Biochemist: Let's start with the two sequences. The target is an HK97 gp10 family phage protein from Eubacteriales, possibly just one domain of it.
Target: MAYIEVTGLEELIKECERLGGKGATENANRKILKKAAKLTQGEAKGKAPRSENPMNSGRKGSRTGKHMGDNIPLSGVKNRNGSLYIIVGWDKGDNSPFFYAKFIEYGTSKIPANPFLLNALNKYKKDFELLAKVEYEKLIEKLR
The binder is an 81-residue minibinder, and this version is our first reference.
Starting binder: NEEEEDEEELKEFLREFLRGARGIKAYRSPNILIIVRGDGRTATLSPNGYVWSDDDRELEFRNLSFERAVEIAREVVEEVQ

Here is the predicted structure of the unmutated complex.
């Protein structure tokens, strides 16, 4: 799955912390992650493989007739040891009707990988930098 | 036609987003356009056929190129200023 963290822009982050403290900066980081996840989800929706008949996708008895590309989950913003991140896609233990998405993303011994989530993330790396810059500059202007 | 319909929907989305706004800025990167209002609200236009705003409104358009959508966004920004 695609894991998104805010990286780079250290001087802007330091200025945000100087002006508004770590709380205001953390709030900006949460906004940045949510926007980056939305971009990644939107790109992945357009690139996801689509079966001709979605009623045949997934496990019998839990099939919904819905395409996985239209149902890509976003986690809320998560914290691991002070590092904020967000997940686009299905986690490792997912048993939802779309559990098969991880086999498409990572592949199996018989199916080559199609990392449509990771590819979506990688397409937007420079654009995430702009998202972050805009949010940090907005915070700085508000606090001056 | 479908392109004209998408153009009008995009214009209407952006006019509503920009209603009453002052201090509008636009930022372009390789794959997105970000429009920022003076109050900090933002709308993001992407090449995967979406525009979305901080108030959870979004619009999908399938019959416009990204560059045409950017042209339309710039026209609306100029029109409201």
């Amino acid at each position: 799955m695609a894991y998104i963290e805010v990286t780079g822009l250290e001087e802007l982050i330091k200025e945000c912390e100087r002006l508004g403290g770590k709380g205001a900066t953390e709030n900006a980081n949460r906004k940045i992650l949510k926007k980056a996840a939305k971009l990644t989800q939107g790109e992945a929706k357009g690139k996801a493989p689509r079966s001709e008949n979605p009623m045949n996708s997934g496990r019998k008895g839990s099939r919904t007739g819905k395409h996985m590309g239209d149902n890509i989950p976003l986690s809320g913003v998560k914290n691991r040891n002070g590092s904020l991140y967000i997940i686009v896609g299905w986690d490792k233990g997912d048993n939802s009707p779309f559990f098969y998405a991880k086999f498409i993303e990572y592949g199996t011994s018989k199916i080559p990988a199609n990392p449509f989530l990771l590819n979506a993330l990688n397409k937007y790396k420079k654009d995430f930098e702009l998202l972050a810059k805009v949010e940090y500059e907005k915070l700085i202007e508000k606090l001056r | 036609n479908e392109e004209e319909e998408d153009e009008e929907e995009l214009k209407e989305f952006l006019r509503e987003f920009l209603r009453g706004a002052r201090g509008i800025k636009a930022y372009r990167s390789p794959n997105i356009l970000i429009i920022v209002r003076g109050d900090g609200r933002t709308a993001t236009l992407s090449p995967n056929g979406y525009v979305w705003s901080d108030d959870d409104r979004e619009l999908e358009f399938r019959n416009l190129s990204f560059e045409r959508a950017v042209e339309i966004a710039r026209e609306v920004v100029e029109e409201v200023q």
What does the site look like?

Structural biologist: It is a helical surface on the target. L39, L130, L131 and V134 give it a greasy patch, and around them sit many lysines, including K35, K38, K45, K123 and K138, with a few acids such as E43 and D127. The binder meets it mostly with β-strands and the loops between them. Y27, I32 and I34 cover greasy residues, N31 bonds to K123 and D127, and D54, E58 and E60 pair with lysines. All of this is computed, the structures and the changes in binding alike; none of it is measured in the lab.

Biochemist: The first variant has two changes, Y27→S on strand 1 and V36→F on strand 2. In the reference, Y27 packs against the target's L130 and V134, and V36 against its K138. What happens?

Structural biologist: The modelled interaction gets much weaker, and neither new side chain is placed with any confidence. Serine is too small and polar to replace tyrosine's greasy contact, which may contribute, but the two changes can't be separated here. The reference stays as it was.

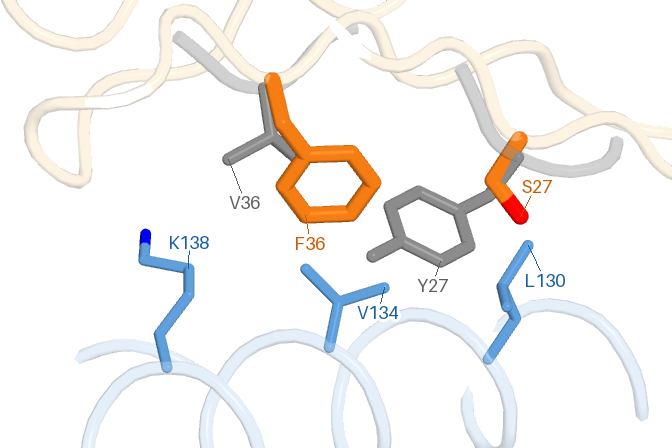
Y27→S and V36→F laid onto the earlier design's pose, with the old side chains in gray, the new ones in orange and the target's L130, V134 and K138 in blue. Here and below, any dashes link polar atoms that lie close in one sampled model; the description keeps to bonds found in a majority of the models.

Biochemist: Next is W52→F, on strand 4. The tryptophan lies against the target's K38 and L39. Does a smaller aromatic ring do as well?

Structural biologist: It does better: the change is predicted to strengthen binding. F52 keeps K38 and L39 and adds contact with K35. Probably the smaller ring still offers enough greasy surface while fitting more easily among the lysine chains. F52 is carried forward into the reference.

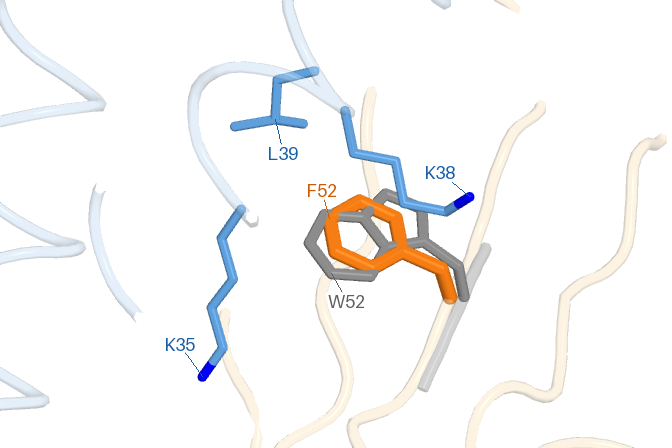
W52→F beside the target's K35, K38 and L39.

Biochemist: Now G40→W on strand 3. G40 has no side chain, and its backbone hydrogen-bonds to the target's K138. What does a large ring do there?

Structural biologist: Predicted binding is far weaker, and W40 has no reliable position in the model. The likely reason is size, since tryptophan brings a lot of bulk to a spot where the reference has none. G40 stays.

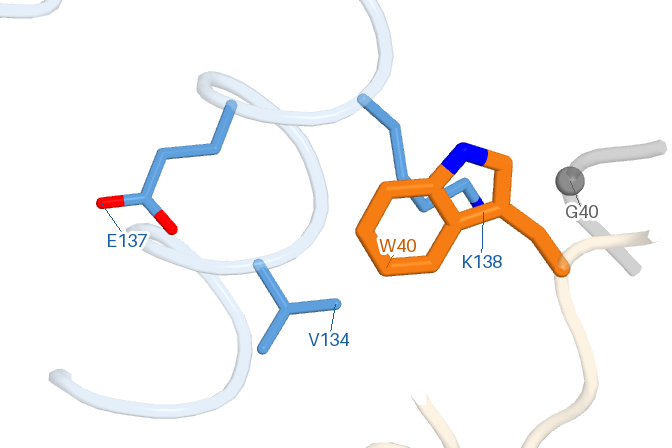
G40→W laid onto the earlier design's pose, near the target's V134, E137 and K138.

Biochemist: Back on strand 4, the variant is Y50→I. In the current reference, Y50 packs against the target's K38 and hydrogen-bonds to it. What does isoleucine do?

Structural biologist: It is predicted to stabilize the complex, a plain gain, although I50 makes no lasting contact with the target. F52 also loses its contacts with K35, K38 and L39 in this model. The contacts therefore don't explain the gain. I50 joins the reference all the same.

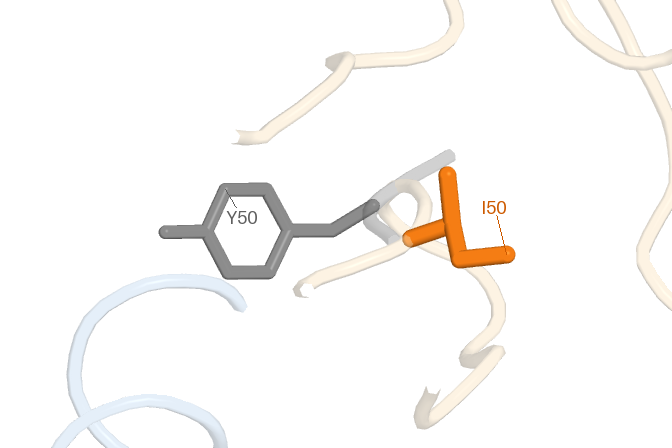
Y50→I, with the old binder laid onto the new pose and no target residue close enough to be drawn.

Biochemist: Two acids on strand 5 change together: E58→Q and E60→D. E58 forms a salt bridge with the target's K38, and E60 with its K45. How much do those charges matter?

Structural biologist: Predicted binding hardly moves. Q58 has no charge but still hydrogen-bonds to K38, while D60 has no steady partner. Aspartate is one carbon shorter than glutamate, which may be why K45 is lost. The model seems to tolerate losing both salt bridges, and the reference keeps E58 and E60.

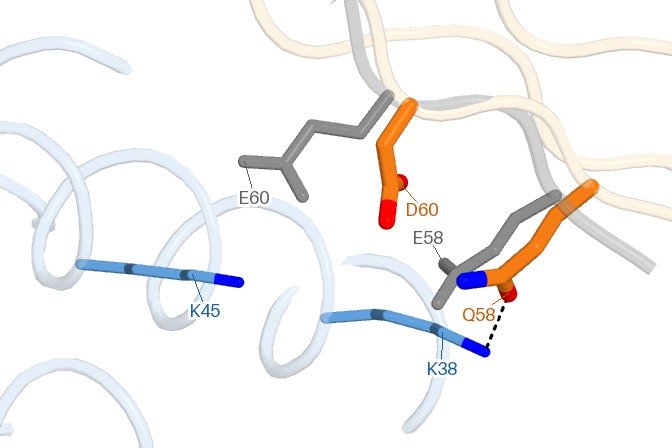
E58→Q and E60→D near the target's K38 and K45.

Biochemist: Then a loop change, N48→S. The N48 side chain hydrogen-bonds to the backbone of the target's G42 and packs against that residue. Can serine stand in?

Structural biologist: About equally well; the modelled interaction is essentially unchanged. S48 still packs against G42 but loses the hydrogen bond. Elsewhere, the binder's P47 gains contact with Y124 and F52 regains K35 and K38, while I32 loses a backbone hydrogen bond to D127. These shifts may roughly cancel. N48 remains.

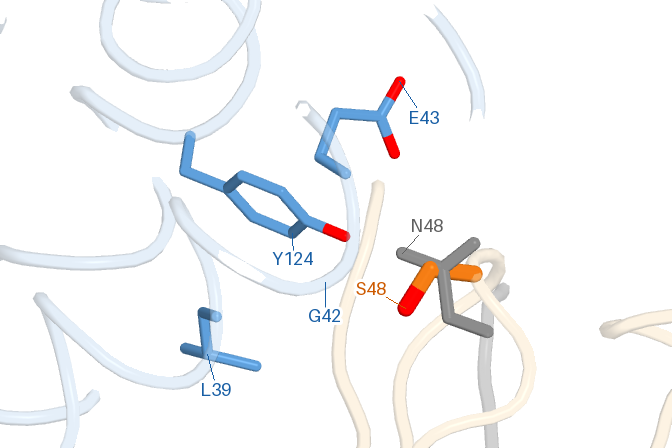
N48→S near the target's L39, G42, E43 and Y124.

Biochemist: The next variant pairs Y27→V on strand 1 with T44→F on strand 3. Y27 packs against the target's L130 and V134, whereas T44 only grazes L131. What comes of adding greasy surface at 44 and trimming it at 27?

Structural biologist: A large predicted loss. V27 keeps L130 but drops V134, as a smaller side chain might. F44 does gain contact with K35 and L131, so new contacts alone don't rescue the variant. I34 loses L131 as well, yet nothing in the contacts clearly accounts for so big a drop, and the two changes aren't separated. The reference stands.

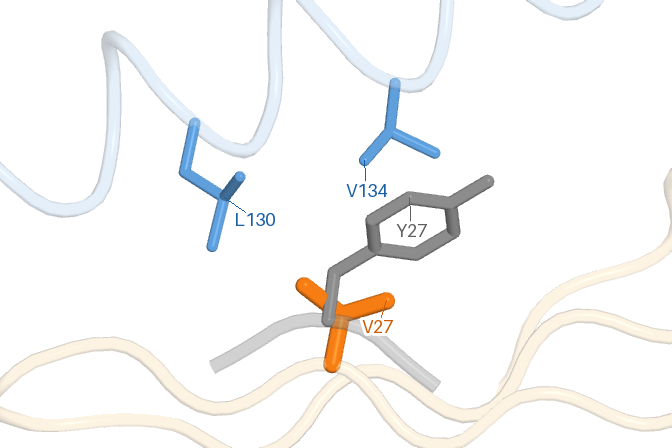
Y27→V near the target's L130 and V134.

Biochemist: On strand 2, I34→L swaps one greasy side chain for another of the same size. I34 packs against the target's L130, L131 and V134. Does the shape matter?

Structural biologist: Not noticeably: predicted binding stays about level. L34 touches the same three residues, which fits one aliphatic side chain replacing another. The only contact lost is T42 against K138. I34 stays in the reference.

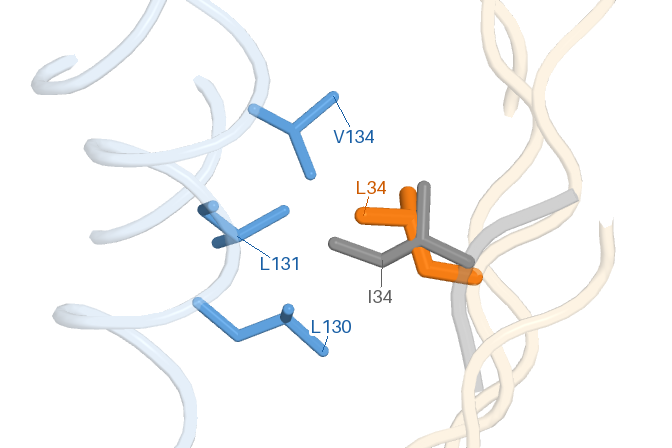
I34→L against the target's L130, L131 and V134.

Biochemist: Now two loop positions, P30→K and D54→P. P30 packs against the target's K126. D54 paired with K35 in the starting design but has no steady contact in the current reference. What does the pair do?

Structural biologist: It is predicted to strengthen binding. K30 makes a backbone hydrogen bond to D127, and its positive charge plausibly suits that acidic neighbor. P54 touches nothing steadily, but nearby V51 now packs against K38 and S53 hydrogen-bonds to K35. The share owed to each change is unknown. Both enter the reference.

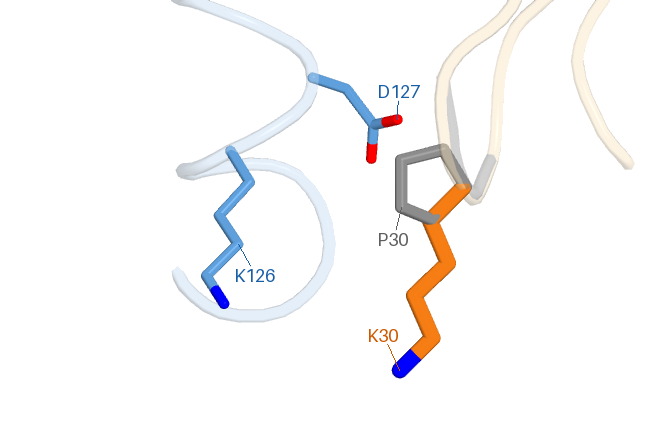
P30→K near the target's K126 and D127.

Biochemist: With K30 in place, the next variant has K30→R and I34→N. K30 has its backbone bond to the target's D127, and I34 covers L130, L131 and V134. Which contacts survive?

Structural biologist: R30 keeps the backbone bond, but N34 only brushes the three greasy residues, and predicted binding is much weaker. T42 and S53 also lose their hydrogen bonds to K35. A polar side chain facing a greasy patch is the likelier culprit, since arginine preserves both the charge and the bond at 30, but no variant tests I34→N alone. Neither change is kept.

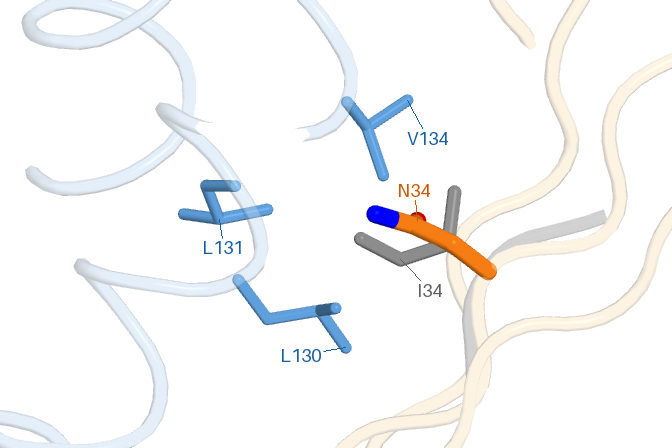
I34→N near the target's L130, L131 and V134.

Biochemist: N31→I is a single change in the loop before strand 2. N31 hydrogen-bonds through its side chain to the backbone of the target's K123, bonds to D127, and packs against K123, Y124 and D127. What if it turns greasy?

Structural biologist: The change is predicted to destabilize the complex severely, and I31 has no trustworthy placement. Isoleucine's side chain can't hydrogen-bond, so it can't replace what asparagine's does here, which probably explains much of the loss. N31 stays.

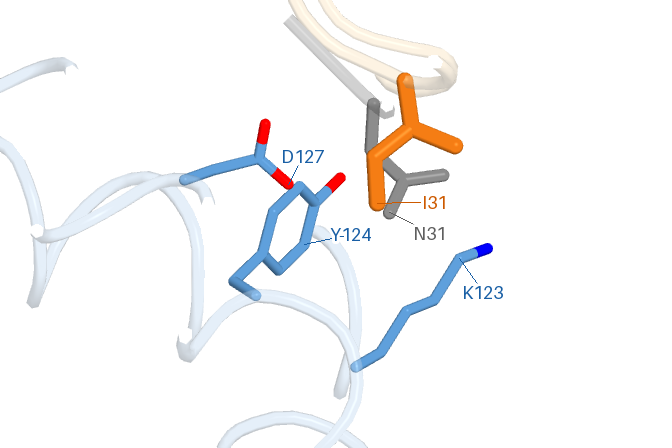
N31→I near the target's K123, Y124 and D127.

Biochemist: Next come Y27→F and N48→Y together. Y27 still packs against the target's L130 and V134. N48 now packs against G42 and hydrogen-bonds to E43 and Y124. Does more aromatic surface in the loop help?

Structural biologist: Not in this pairing; predicted binding is weaker. F27 keeps both of its contacts. Y48 touches G42 and E43 and bonds to E43, but the bond to Y124 is gone. N31 also loses its contact with K123, including the bond to that residue's backbone. The larger side chain at 48 may disturb the loops, though the pair leaves that unproven. The reference is unchanged.

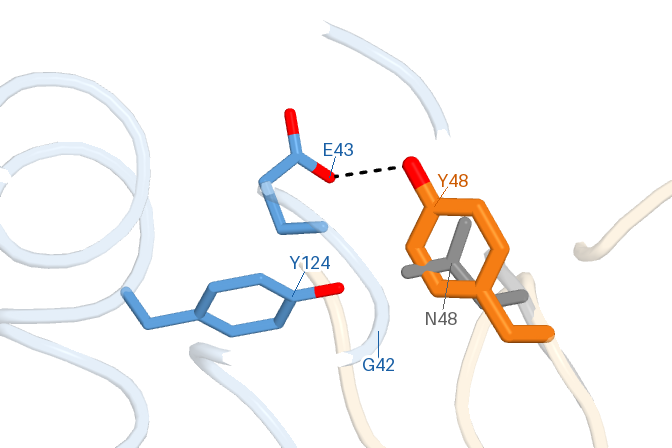
N48→Y near the target's G42, E43 and Y124.

Biochemist: G40→W returns, this time with N48→Q. G40's backbone still bonds to the target's K138, and N48 still meets G42, E43 and Y124. Is tryptophan any easier to place in this background?

Structural biologist: No, the modelled interaction again gets much weaker. The binder shifts on the target, and neither W40 nor Q48 holds a steady contact. V36 loses K138, and both T42 and S53 lose K35. Bulk at 40 remains the likely problem, as when it was tried alone, while Q48's own effect can't be read. G40 and N48 stay.

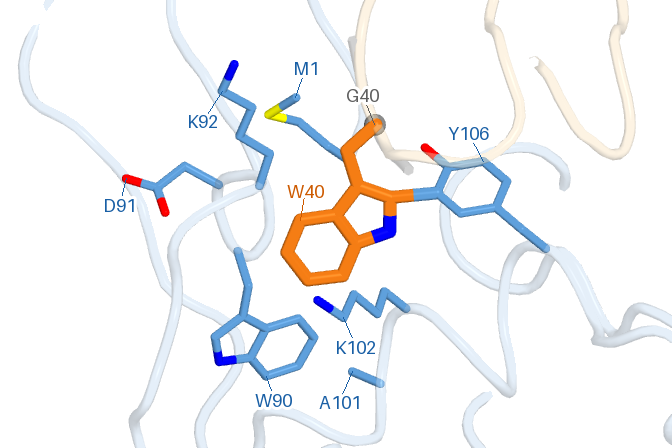
G40→W with the old binder laid onto the new pose, where the target residues drawn include W90, K92, K102 and Y106.

Biochemist: Now N48→T in the loop with V51→D on strand 4. N48 has the same partners as before, and V51 packs against the target's K38. Does an acid among those lysines pay off?

Structural biologist: There is no clear change in predicted binding. D51 does form a salt bridge with K35, as opposite charges should, but T48 barely reaches G42 and E43, and I32 loses L39. Gains and losses may offset each other. The reference keeps N48 and V51.

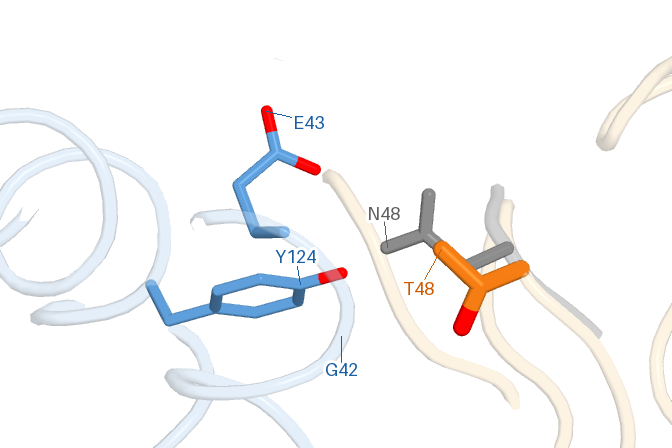
N48→T near the target's G42, E43 and Y124.

Biochemist: Y27→Q stands alone this time. The tyrosine packs against the target's L130 and V134. Can a polar side chain hold that place?

Structural biologist: It appears so, with predicted binding about the same. Q27 keeps L130, gives up V134 and hydrogen-bonds to K133. That new polar contact may compensate for the lost greasy one. Y27 stays, but the aromatic ring doesn't look essential.

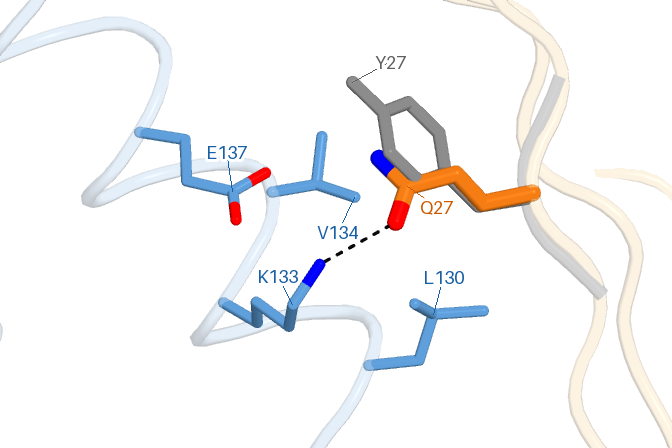
Y27→Q near the target's L130, K133, V134 and E137.

Biochemist: And N48→S again, now on the updated reference, where N48 packs against the target's G42 and hydrogen-bonds to E43 and Y124?

Structural biologist: The modelled interaction holds steady once more. S48 packs against G42 and hydrogen-bonds to its backbone, but loses E43 and Y124. A small polar side chain seems to be enough here. N48 is retained.

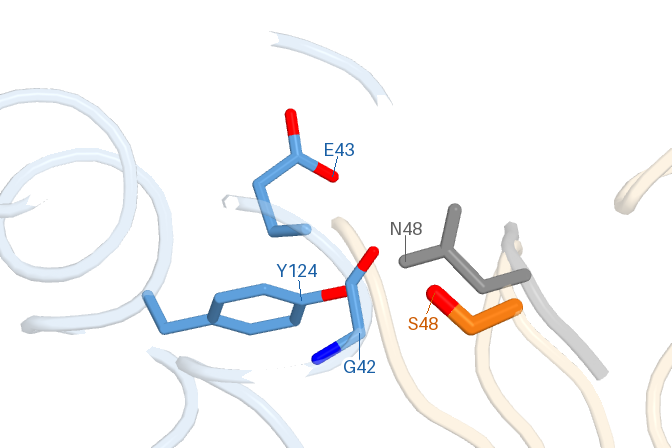
N48→S near the target's G42, E43 and Y124.

Biochemist: So which design comes out ahead overall?

Structural biologist: The one carrying W52→F, Y50→I, P30→K and D54→P. Its predicted binding is far stronger than the starting design's, and its interface is modelled with confidence.
Final binder: NEEEEDEEELKEFLREFLRGARGIKAYRSKNILIIVRGDGRTATLSPNGIVFSPDDRELEFRNLSFERAVEIAREVVEEVQ

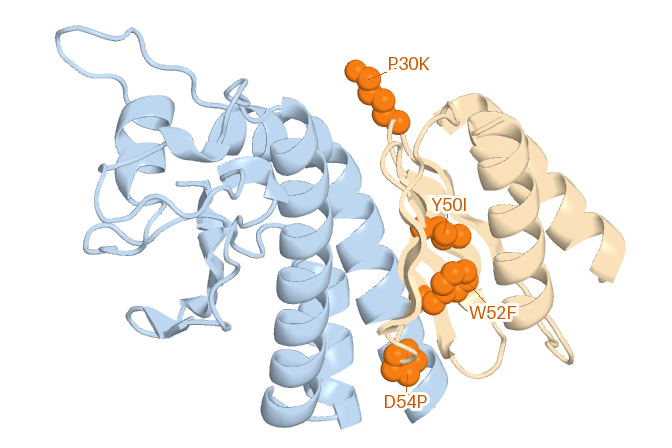
The whole final complex, with the target in pale blue, the binder in pale orange and the side chains that differ from the start as orange spheres.

Biochemist: What does this target want from a binder, then?

Structural biologist: The predictions favor a polar N31, bonded to K123 and D127, and a bare glycine at 40; isoleucine at 31 and tryptophan at 40 each cost a great deal on their own. At 34 they favor an aliphatic side chain against L130, L131 and V134. Isoleucine and leucine do equally well, while asparagine appears only in a losing pair.

Position 27 is more forgiving. Tyrosine packs well and glutamine matches it, but serine, valine and phenylalanine were each tried only alongside another change, so their losses can't be assigned. At 48, a small polar side chain suffices, and the larger tyrosine and glutamine appear only in weaker pairs.

On strand 4, phenylalanine is favored over tryptophan at 52 and isoleucine over tyrosine at 50, though the final contacts don't show why. Lysine at 30 sits well beside D127, but its gain is shared with proline at 54. Acids facing the lysines look reasonable without being decisive: softening E58 and E60 together costs almost nothing. The things to avoid are bulk at 40, a greasy side chain at 31 and, more tentatively, a polar one at 34.